# Designing a minibinder for an Acinetobacter DUF4375 domain-containing protein

Target sequence: MIEKLTIKNLGKHQDAWATIYIEPNNTYSECGGRITVILEDYIGTAFFSHCGTKTFQEFIAKTNSGYLMNKLFNQNNQIPDSIFIEDGDAILELINREKKEEIKLAREYGDESLSKEALRSLRDALSGEQFDTAGELYRHLDSDEQETMDSLFGEEWGFDSTLKKENPNYIYVKSIVDSIIAEFKKLSEVIT

Starting binder: SNYELVKMFINYAYRTLAAPGDEEAERLYEEALAELEEAYRRGASDEELEAIIKRFVKKLRAR

The two are predicted to dock like this:
Amino acid sequence: MIEKLTIKNLGKHQDAWATIYIEPNNTYSECGGRITVILEDYIGTAFFSHCGTKTFQEFIAKTNSGYLMNKLFNQNNQIPDSIFIEDGDAILELINREKKEEIKLAREYGDESLSKEALRSLRDALSGEQFDTAGELYRHLDSDEQETMDSLFGEEWGFDSTLKKENPNYIYVKSIVDSIIAEFKKLSEVIT
Amino acid sequence: SNYELVKMFINYAYRTLAAPGDEEAERLYEEALAELEEAYRRGASDEELEAIIKRFVKKLRAR
């Protein structure tokens, strides 16, 4: 039997809603079921053949939100938890926050790629700019600026995932899944 | 409102906590569903809807 639910006030700001279809198999020795979630343009389904609880509803109440999210919406990593930092000002902020001591030490040893002049050149190249990919950023920089980036992030930063931030879409969708689990948990706890 | 979710968990509680053929549990279950329908129609809060299942479970366990 398929049960349709509409759950409102989801997410950190309690302003989202989802349609949920539940097809539990709670009547026999094998607890399992299927859950389908429709959230805006996202449609995902997850099937569980054995859930380790007395009912499928209890399983949903106790499951990990990252695990459920990945089975529902993220089987092919189409909502990655981190994405390229497209904003040049955000890359500069990352450098200032996380590379400050490395820059100080490099200057003490006379590393020209991290000199005040080199970092000013990099700042001027990044400030106010947007980049779709690390490769686009790489091609935007001249050879001296590329060397500065190599010194800060390693020589493969143009192909490496080091210039990444949390993906807002991942955080949003996960927060919705968190809210769904919390609603199931609240009611499941009444029964225990 | 959480009407549909509360209804689903009332059904779950009945199946989990009641023995087959228990006529008193069936009566309590029908009462809980009727109470939920009435509360929903008068625009009861989610807290009021959730209280219905709390009372239902308490009654089932008191037996």

Every structure and every change in binding described here comes from computation, not measurement.

## Step 1: p.Glu4Thr

Problem: The starting design is the current lead. Its Glu4, in helix 1, touches target Leu5 and hydrogen-bonds to the backbone of target Thr6. What does threonine do here?

Solution: The mutation is predicted to weaken binding and is dropped. No reliable pose emerges, but threonine may be too short to reach the target strand.

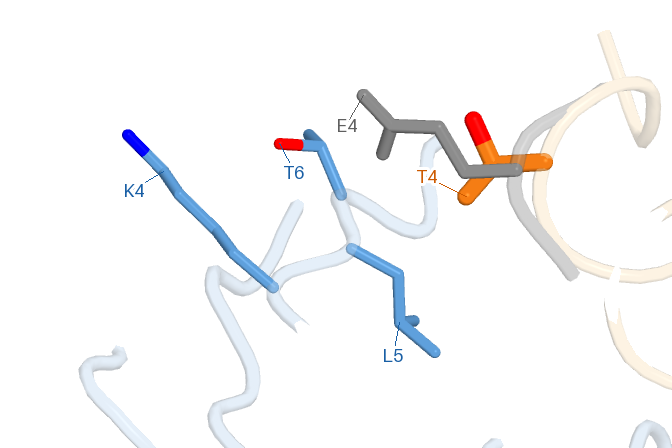
Mutation p.Glu4Thr beside target Lys4, Leu5 and Thr6, with the old side chain gray, the new one orange and target residues blue. These views use one predicted model apiece and draw its polar contacts as dashes; only those that persist from model to model count as bonds in the text.

## Step 2: p.Val57Ala

Problem: Binder Val57, in helix 3, rests against target Val190 and Ile191. How does alanine compare?

Solution: It scores below the current lead. Alanine only grazes both residues, and the lost hydrophobic packing probably outweighs a new hydrogen bond from binder Arg61 to the target's Val190 backbone.

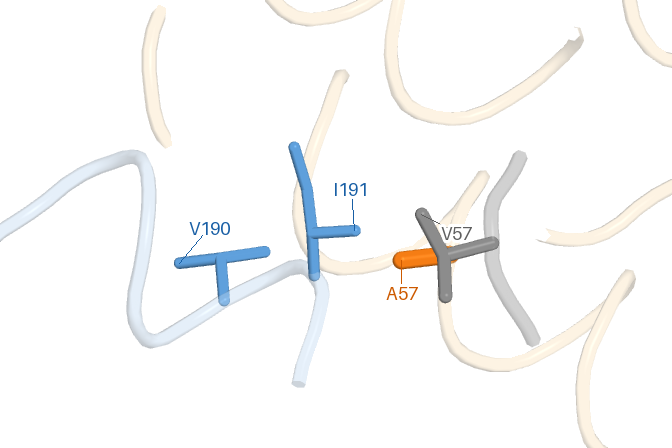
Mutation p.Val57Ala with target Val190 and Ile191.

## Step 3: p.Arg61Tyr

Problem: Binder Arg61, in helix 3, hydrogen-bonds to the backbone of target Ile191 and Thr192. What follows from tyrosine?

Solution: The modelled interaction gets much weaker, with no dependable pose, so arginine stays. Its flexible side chain, rich in hydrogen-bond donors, likely suits the target's chain end better than a rigid ring.

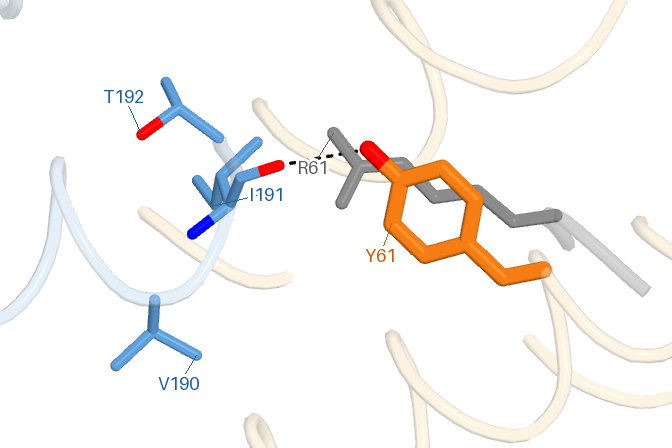
Mutation p.Arg61Tyr with target Val190, Ile191 and Thr192.

## Step 4: p.Phe9Tyr

Problem: Binder Phe9, in helix 1, nestles among target Gln57, Phe184, Leu187, Ser188 and Ile191. What does tyrosine's added hydroxyl do?

Solution: It is predicted to be very harmful and is rejected. The pose is uncertain, but this largely hydrophobic site may offer the hydroxyl neither room nor a partner.

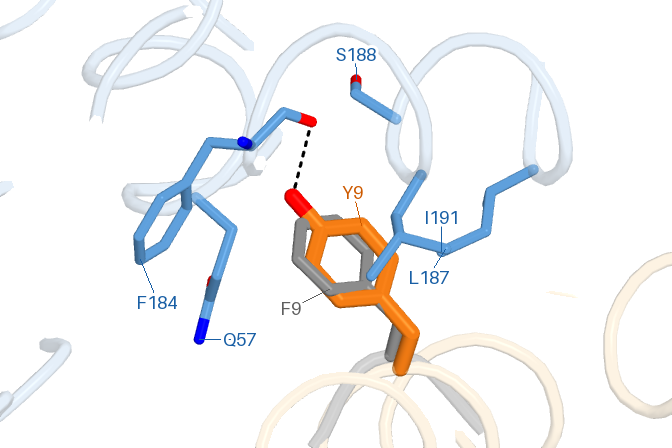
Mutation p.Phe9Tyr with target Gln57, Phe184, Leu187, Ser188 and Ile191.

## Step 5: p.Phe9Arg

Problem: How does arginine fare in place of binder Phe9, against that same patch around target Phe184 and Leu187?

Solution: It scores far below the current lead and cannot be placed reliably. Burying a charge among nonpolar side chains is probably costly.

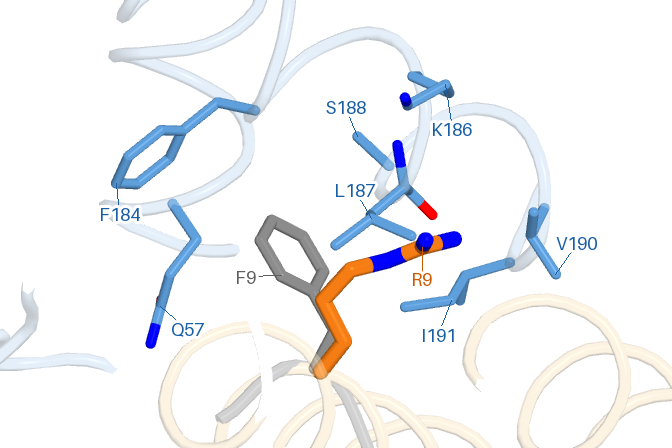
Mutation p.Phe9Arg, overlaid on the earlier design's pose, with target residues including Phe184, Leu187 and Ile191.

## Step 6: p.Phe9Thr

Problem: What if the small threonine takes over binder Phe9's place beside target Phe184, Leu187 and Ile191?

Solution: This variant is far inferior by the score, so phenylalanine remains. The pose is again unresolved. All three replacements add polarity, suggesting that the site needs a sizeable nonpolar group.

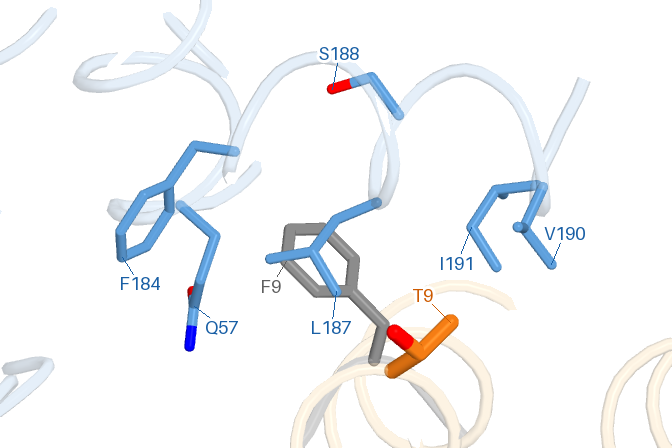
Mutation p.Phe9Thr with target residues including Gln57, Phe184, Leu187 and Ile191.

## Step 7: p.Leu5Met

Problem: Binder Leu5, in helix 1, contacts target Ile7, Glu183, Phe184 and Leu187. How does methionine perform?

Solution: Predicted binding weakens, and leucine is kept. No trustworthy pose results, though branched leucine may fit more snugly than flexible methionine.

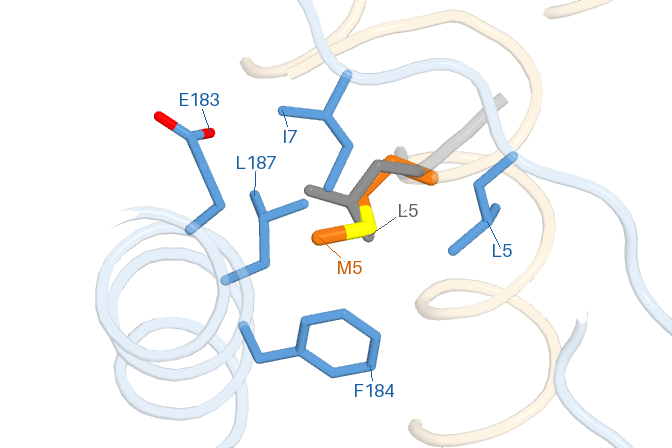
Mutation p.Leu5Met with target Leu5, Ile7, Glu183, Phe184 and Leu187.

## Step 8: p.Lys54Val

Problem: Binder Lys54, in helix 3, lies against target Val190. What changes with valine?

Solution: The mutation is predicted to be harmless but brings no gain, so it is not adopted. Valine keeps the contact, which seems to rely on hydrocarbon surface rather than charge.

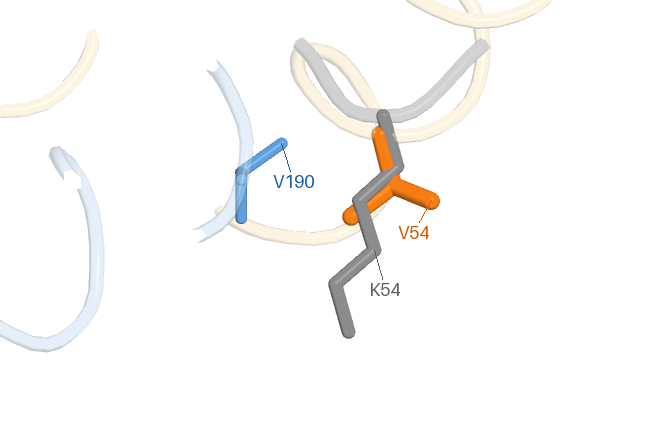
Mutation p.Lys54Val with target Val190.

## Step 9: p.Tyr12Phe

Problem: Binder Tyr12, in helix 1, hydrogen-bonds to target Thr55 and touches both it and Ile191. What does phenylalanine do?

Solution: The modelled interaction gets weaker, and the current lead stands. The pose is unreliable, but the bulky ring may fit poorly here without a hydroxyl to compensate.

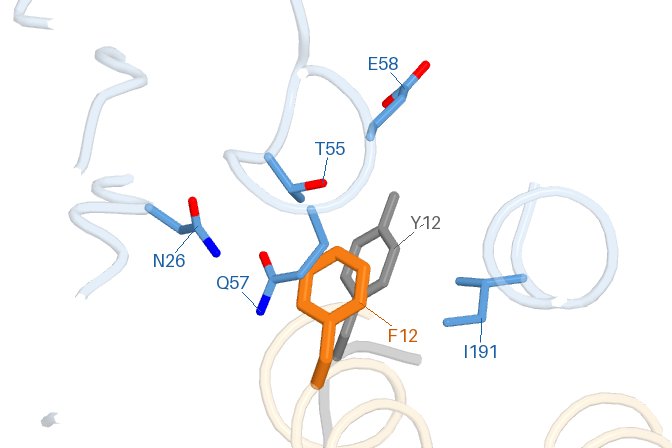
Mutation p.Tyr12Phe with target residues including Thr55, Gln57 and Ile191.

## Step 10: p.Ile53Leu

Problem: Binder Ile53, in helix 3, meets target Ile191. How does its isomer leucine compare?

Solution: Leucine is predicted to strengthen binding, and this variant becomes the current lead. It contacts target Leu187 and Val190 instead. Branching farther from the backbone probably fits this hydrophobic helix face better, and leucine also tends to favor helices.

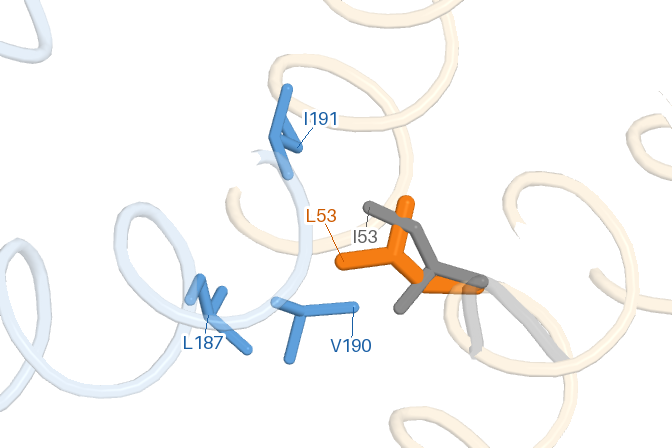
Mutation p.Ile53Leu with target Leu187, Val190 and Ile191.

## Step 11: p.Glu50Arg

Problem: In the current lead, binder Glu50 in helix 3 leans on target Lys186 and Leu187. What does reversing its charge do?

Solution: The variant scores below the current lead and is set aside. Arginine keeps the packing and forms a salt bridge with target Glu183, but sits near the positive Lys186. Repulsion may offset the attraction, though the contacts do not fully explain the loss.

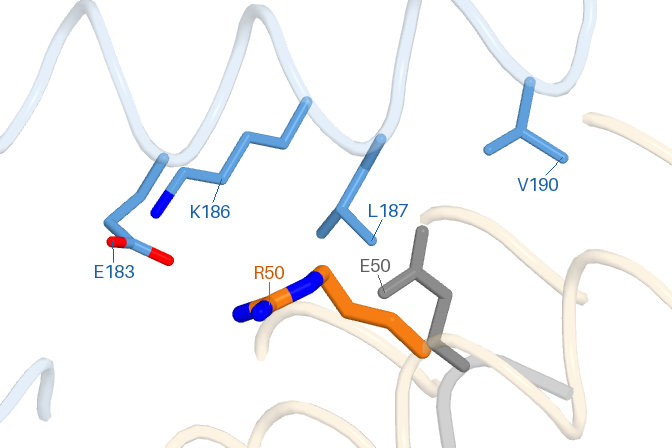
Mutation p.Glu50Arg with target Glu183, Lys186, Leu187 and Val190.

## Step 12: p.Leu5Met

Problem: With Leu53 in place, binder Leu5 touches target Glu183, Phe184 and Leu187. How does methionine fare now?

Solution: It is again inferior by the score, so leucine stays. Methionine additionally reaches target Leu5 and Ile7, and binder Glu4 gains packing with target Thr6. However, binder Asn2 loses its hydrogen bond to target Glu183, suggesting that the longer side chain unsettles its neighbors.

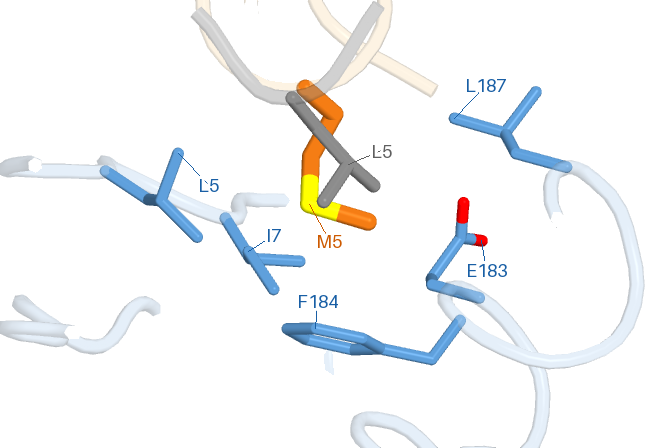
Mutation p.Leu5Met with target Leu5, Ile7, Glu183, Phe184 and Leu187.

## Step 13: p.Thr16Gln

Problem: Binder Thr16, in helix 1, has no consistent contact with the target. What does the longer glutamine do?

Solution: Predicted binding is essentially unchanged, as is the current lead. Glutamine merely brushes target Ile191, probably too lightly to matter.

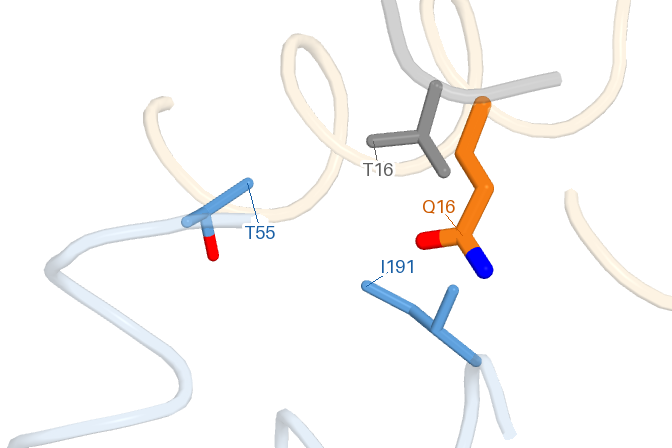
Mutation p.Thr16Gln with target Thr55 and Ile191.

## Step 14: p.Asn2Ile

Problem: Binder Asn2, in the opening loop, hydrogen-bonds to target Glu183. What happens with isoleucine?

Solution: The mutation is predicted to weaken binding sharply and is discarded. Isoleucine hardly reaches Glu183 and its side chain cannot hydrogen-bond, so a polar anchor is likely lost.

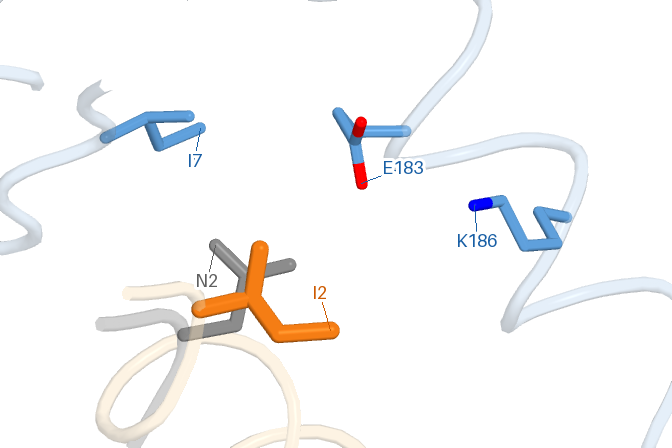
Mutation p.Asn2Ile with target Ile7, Glu183 and Lys186.

## Step 15: p.Tyr12Leu

Problem: In the current lead, binder Tyr12 touches and hydrogen-bonds to target Gln57. How does leucine compare?

Solution: The modelled interaction gets much stronger, and this variant takes over as the current lead, carrying Leu53 with it. Leucine gives up the hydrogen bond but packs against target Thr55, Gln57 and Ile191. Phenylalanine also lacks the hydroxyl yet scored below tyrosine earlier, so leucine's compact, branched shape is the likely advantage.

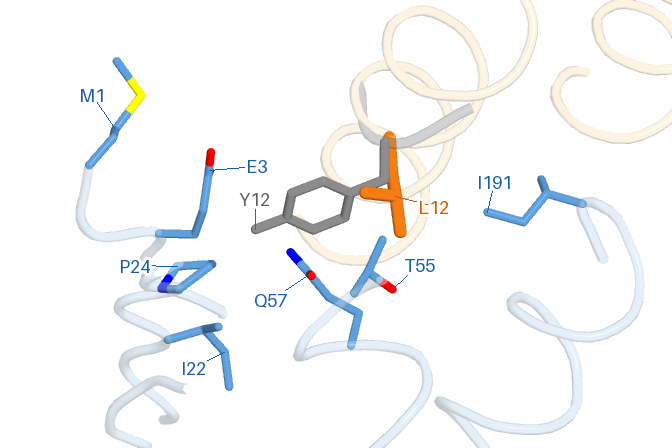
Mutation p.Tyr12Leu with target residues including Thr55, Gln57 and Ile191.

## Step 16: p.Glu38Arg

Problem: Binder Glu38, in helix 2, makes no lasting target contact. What is the effect of arginine?

Solution: It scores about level with the current lead and is not retained. Arginine also stays clear of the target, presumably leaving the interface undisturbed.

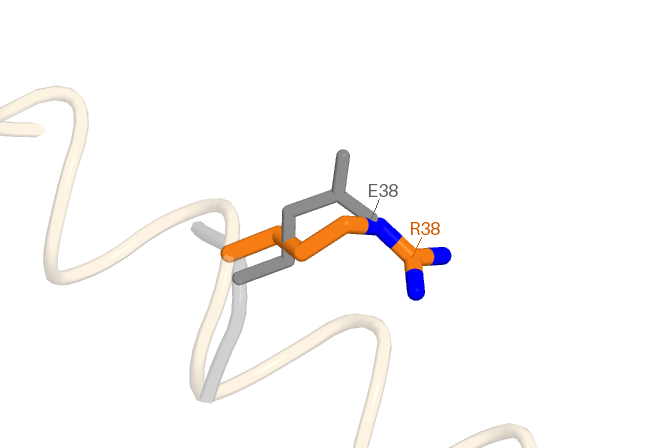
Mutation p.Glu38Arg, with no target residue near enough to draw.

## Step 17: p.Glu50Arg

Problem: Binder Glu50 now forms a salt bridge with target Lys186, packs against it and Leu187, and lies near the negative Glu183. What does arginine do in this setting?

Solution: The mutation is predicted to be neutral, and glutamate stays. Arginine keeps the packing but has no salt bridge and sits near the positive Lys186, while binder Val6 gains contact with target Leu187. Either charge meets a like charge here, which may be why reversal helps in neither step.

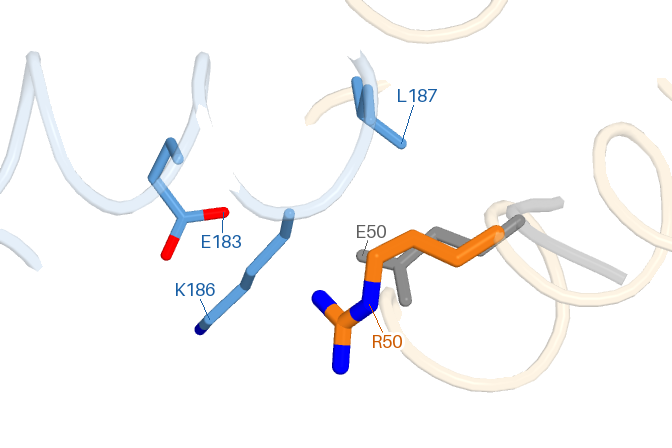
Mutation p.Glu50Arg with target Glu183, Lys186 and Leu187.

## The final design

The best design carries p.Ile53Leu and p.Tyr12Leu. It scores far above the start, and its interface is modelled with confidence.

Final binder: SNYELVKMFINLAYRTLAAPGDEEAERLYEEALAELEEAYRRGASDEELEAILKRFVKKLRAR

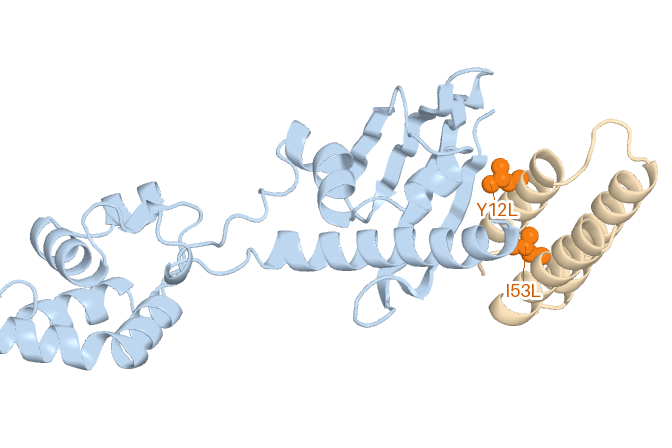
The final complex, with the target pale blue, the binder pale orange and side chains that differ from the start as orange spheres.

## What this target wants

The predictions favor nonpolar side chains from binder helices 1 and 3, fitted closely to the target helix bearing Phe184, Leu187, Val190 and Ile191. On the binder, that means phenylalanine at 9, leucine at 5, 12 and 53, and valine at 57. Binder Met8 and Ala13 add packing but are untested.

They also favor polar contacts around this core: binder Asn2 with target Glu183, binder Arg61 with the backbone of the target's last residues, and glutamate over threonine at binder position 4, beside a target strand.

The predictions argue against polar replacements at binder position 9, methionine at 5, aromatic rings at 12, shrinking 57 and removing the hydrogen-bond donors at 2 or 61. Charge reversal at 50 is predicted to be neutral at best, while binder positions 16, 38 and 54 tolerate the mutations tried without gain.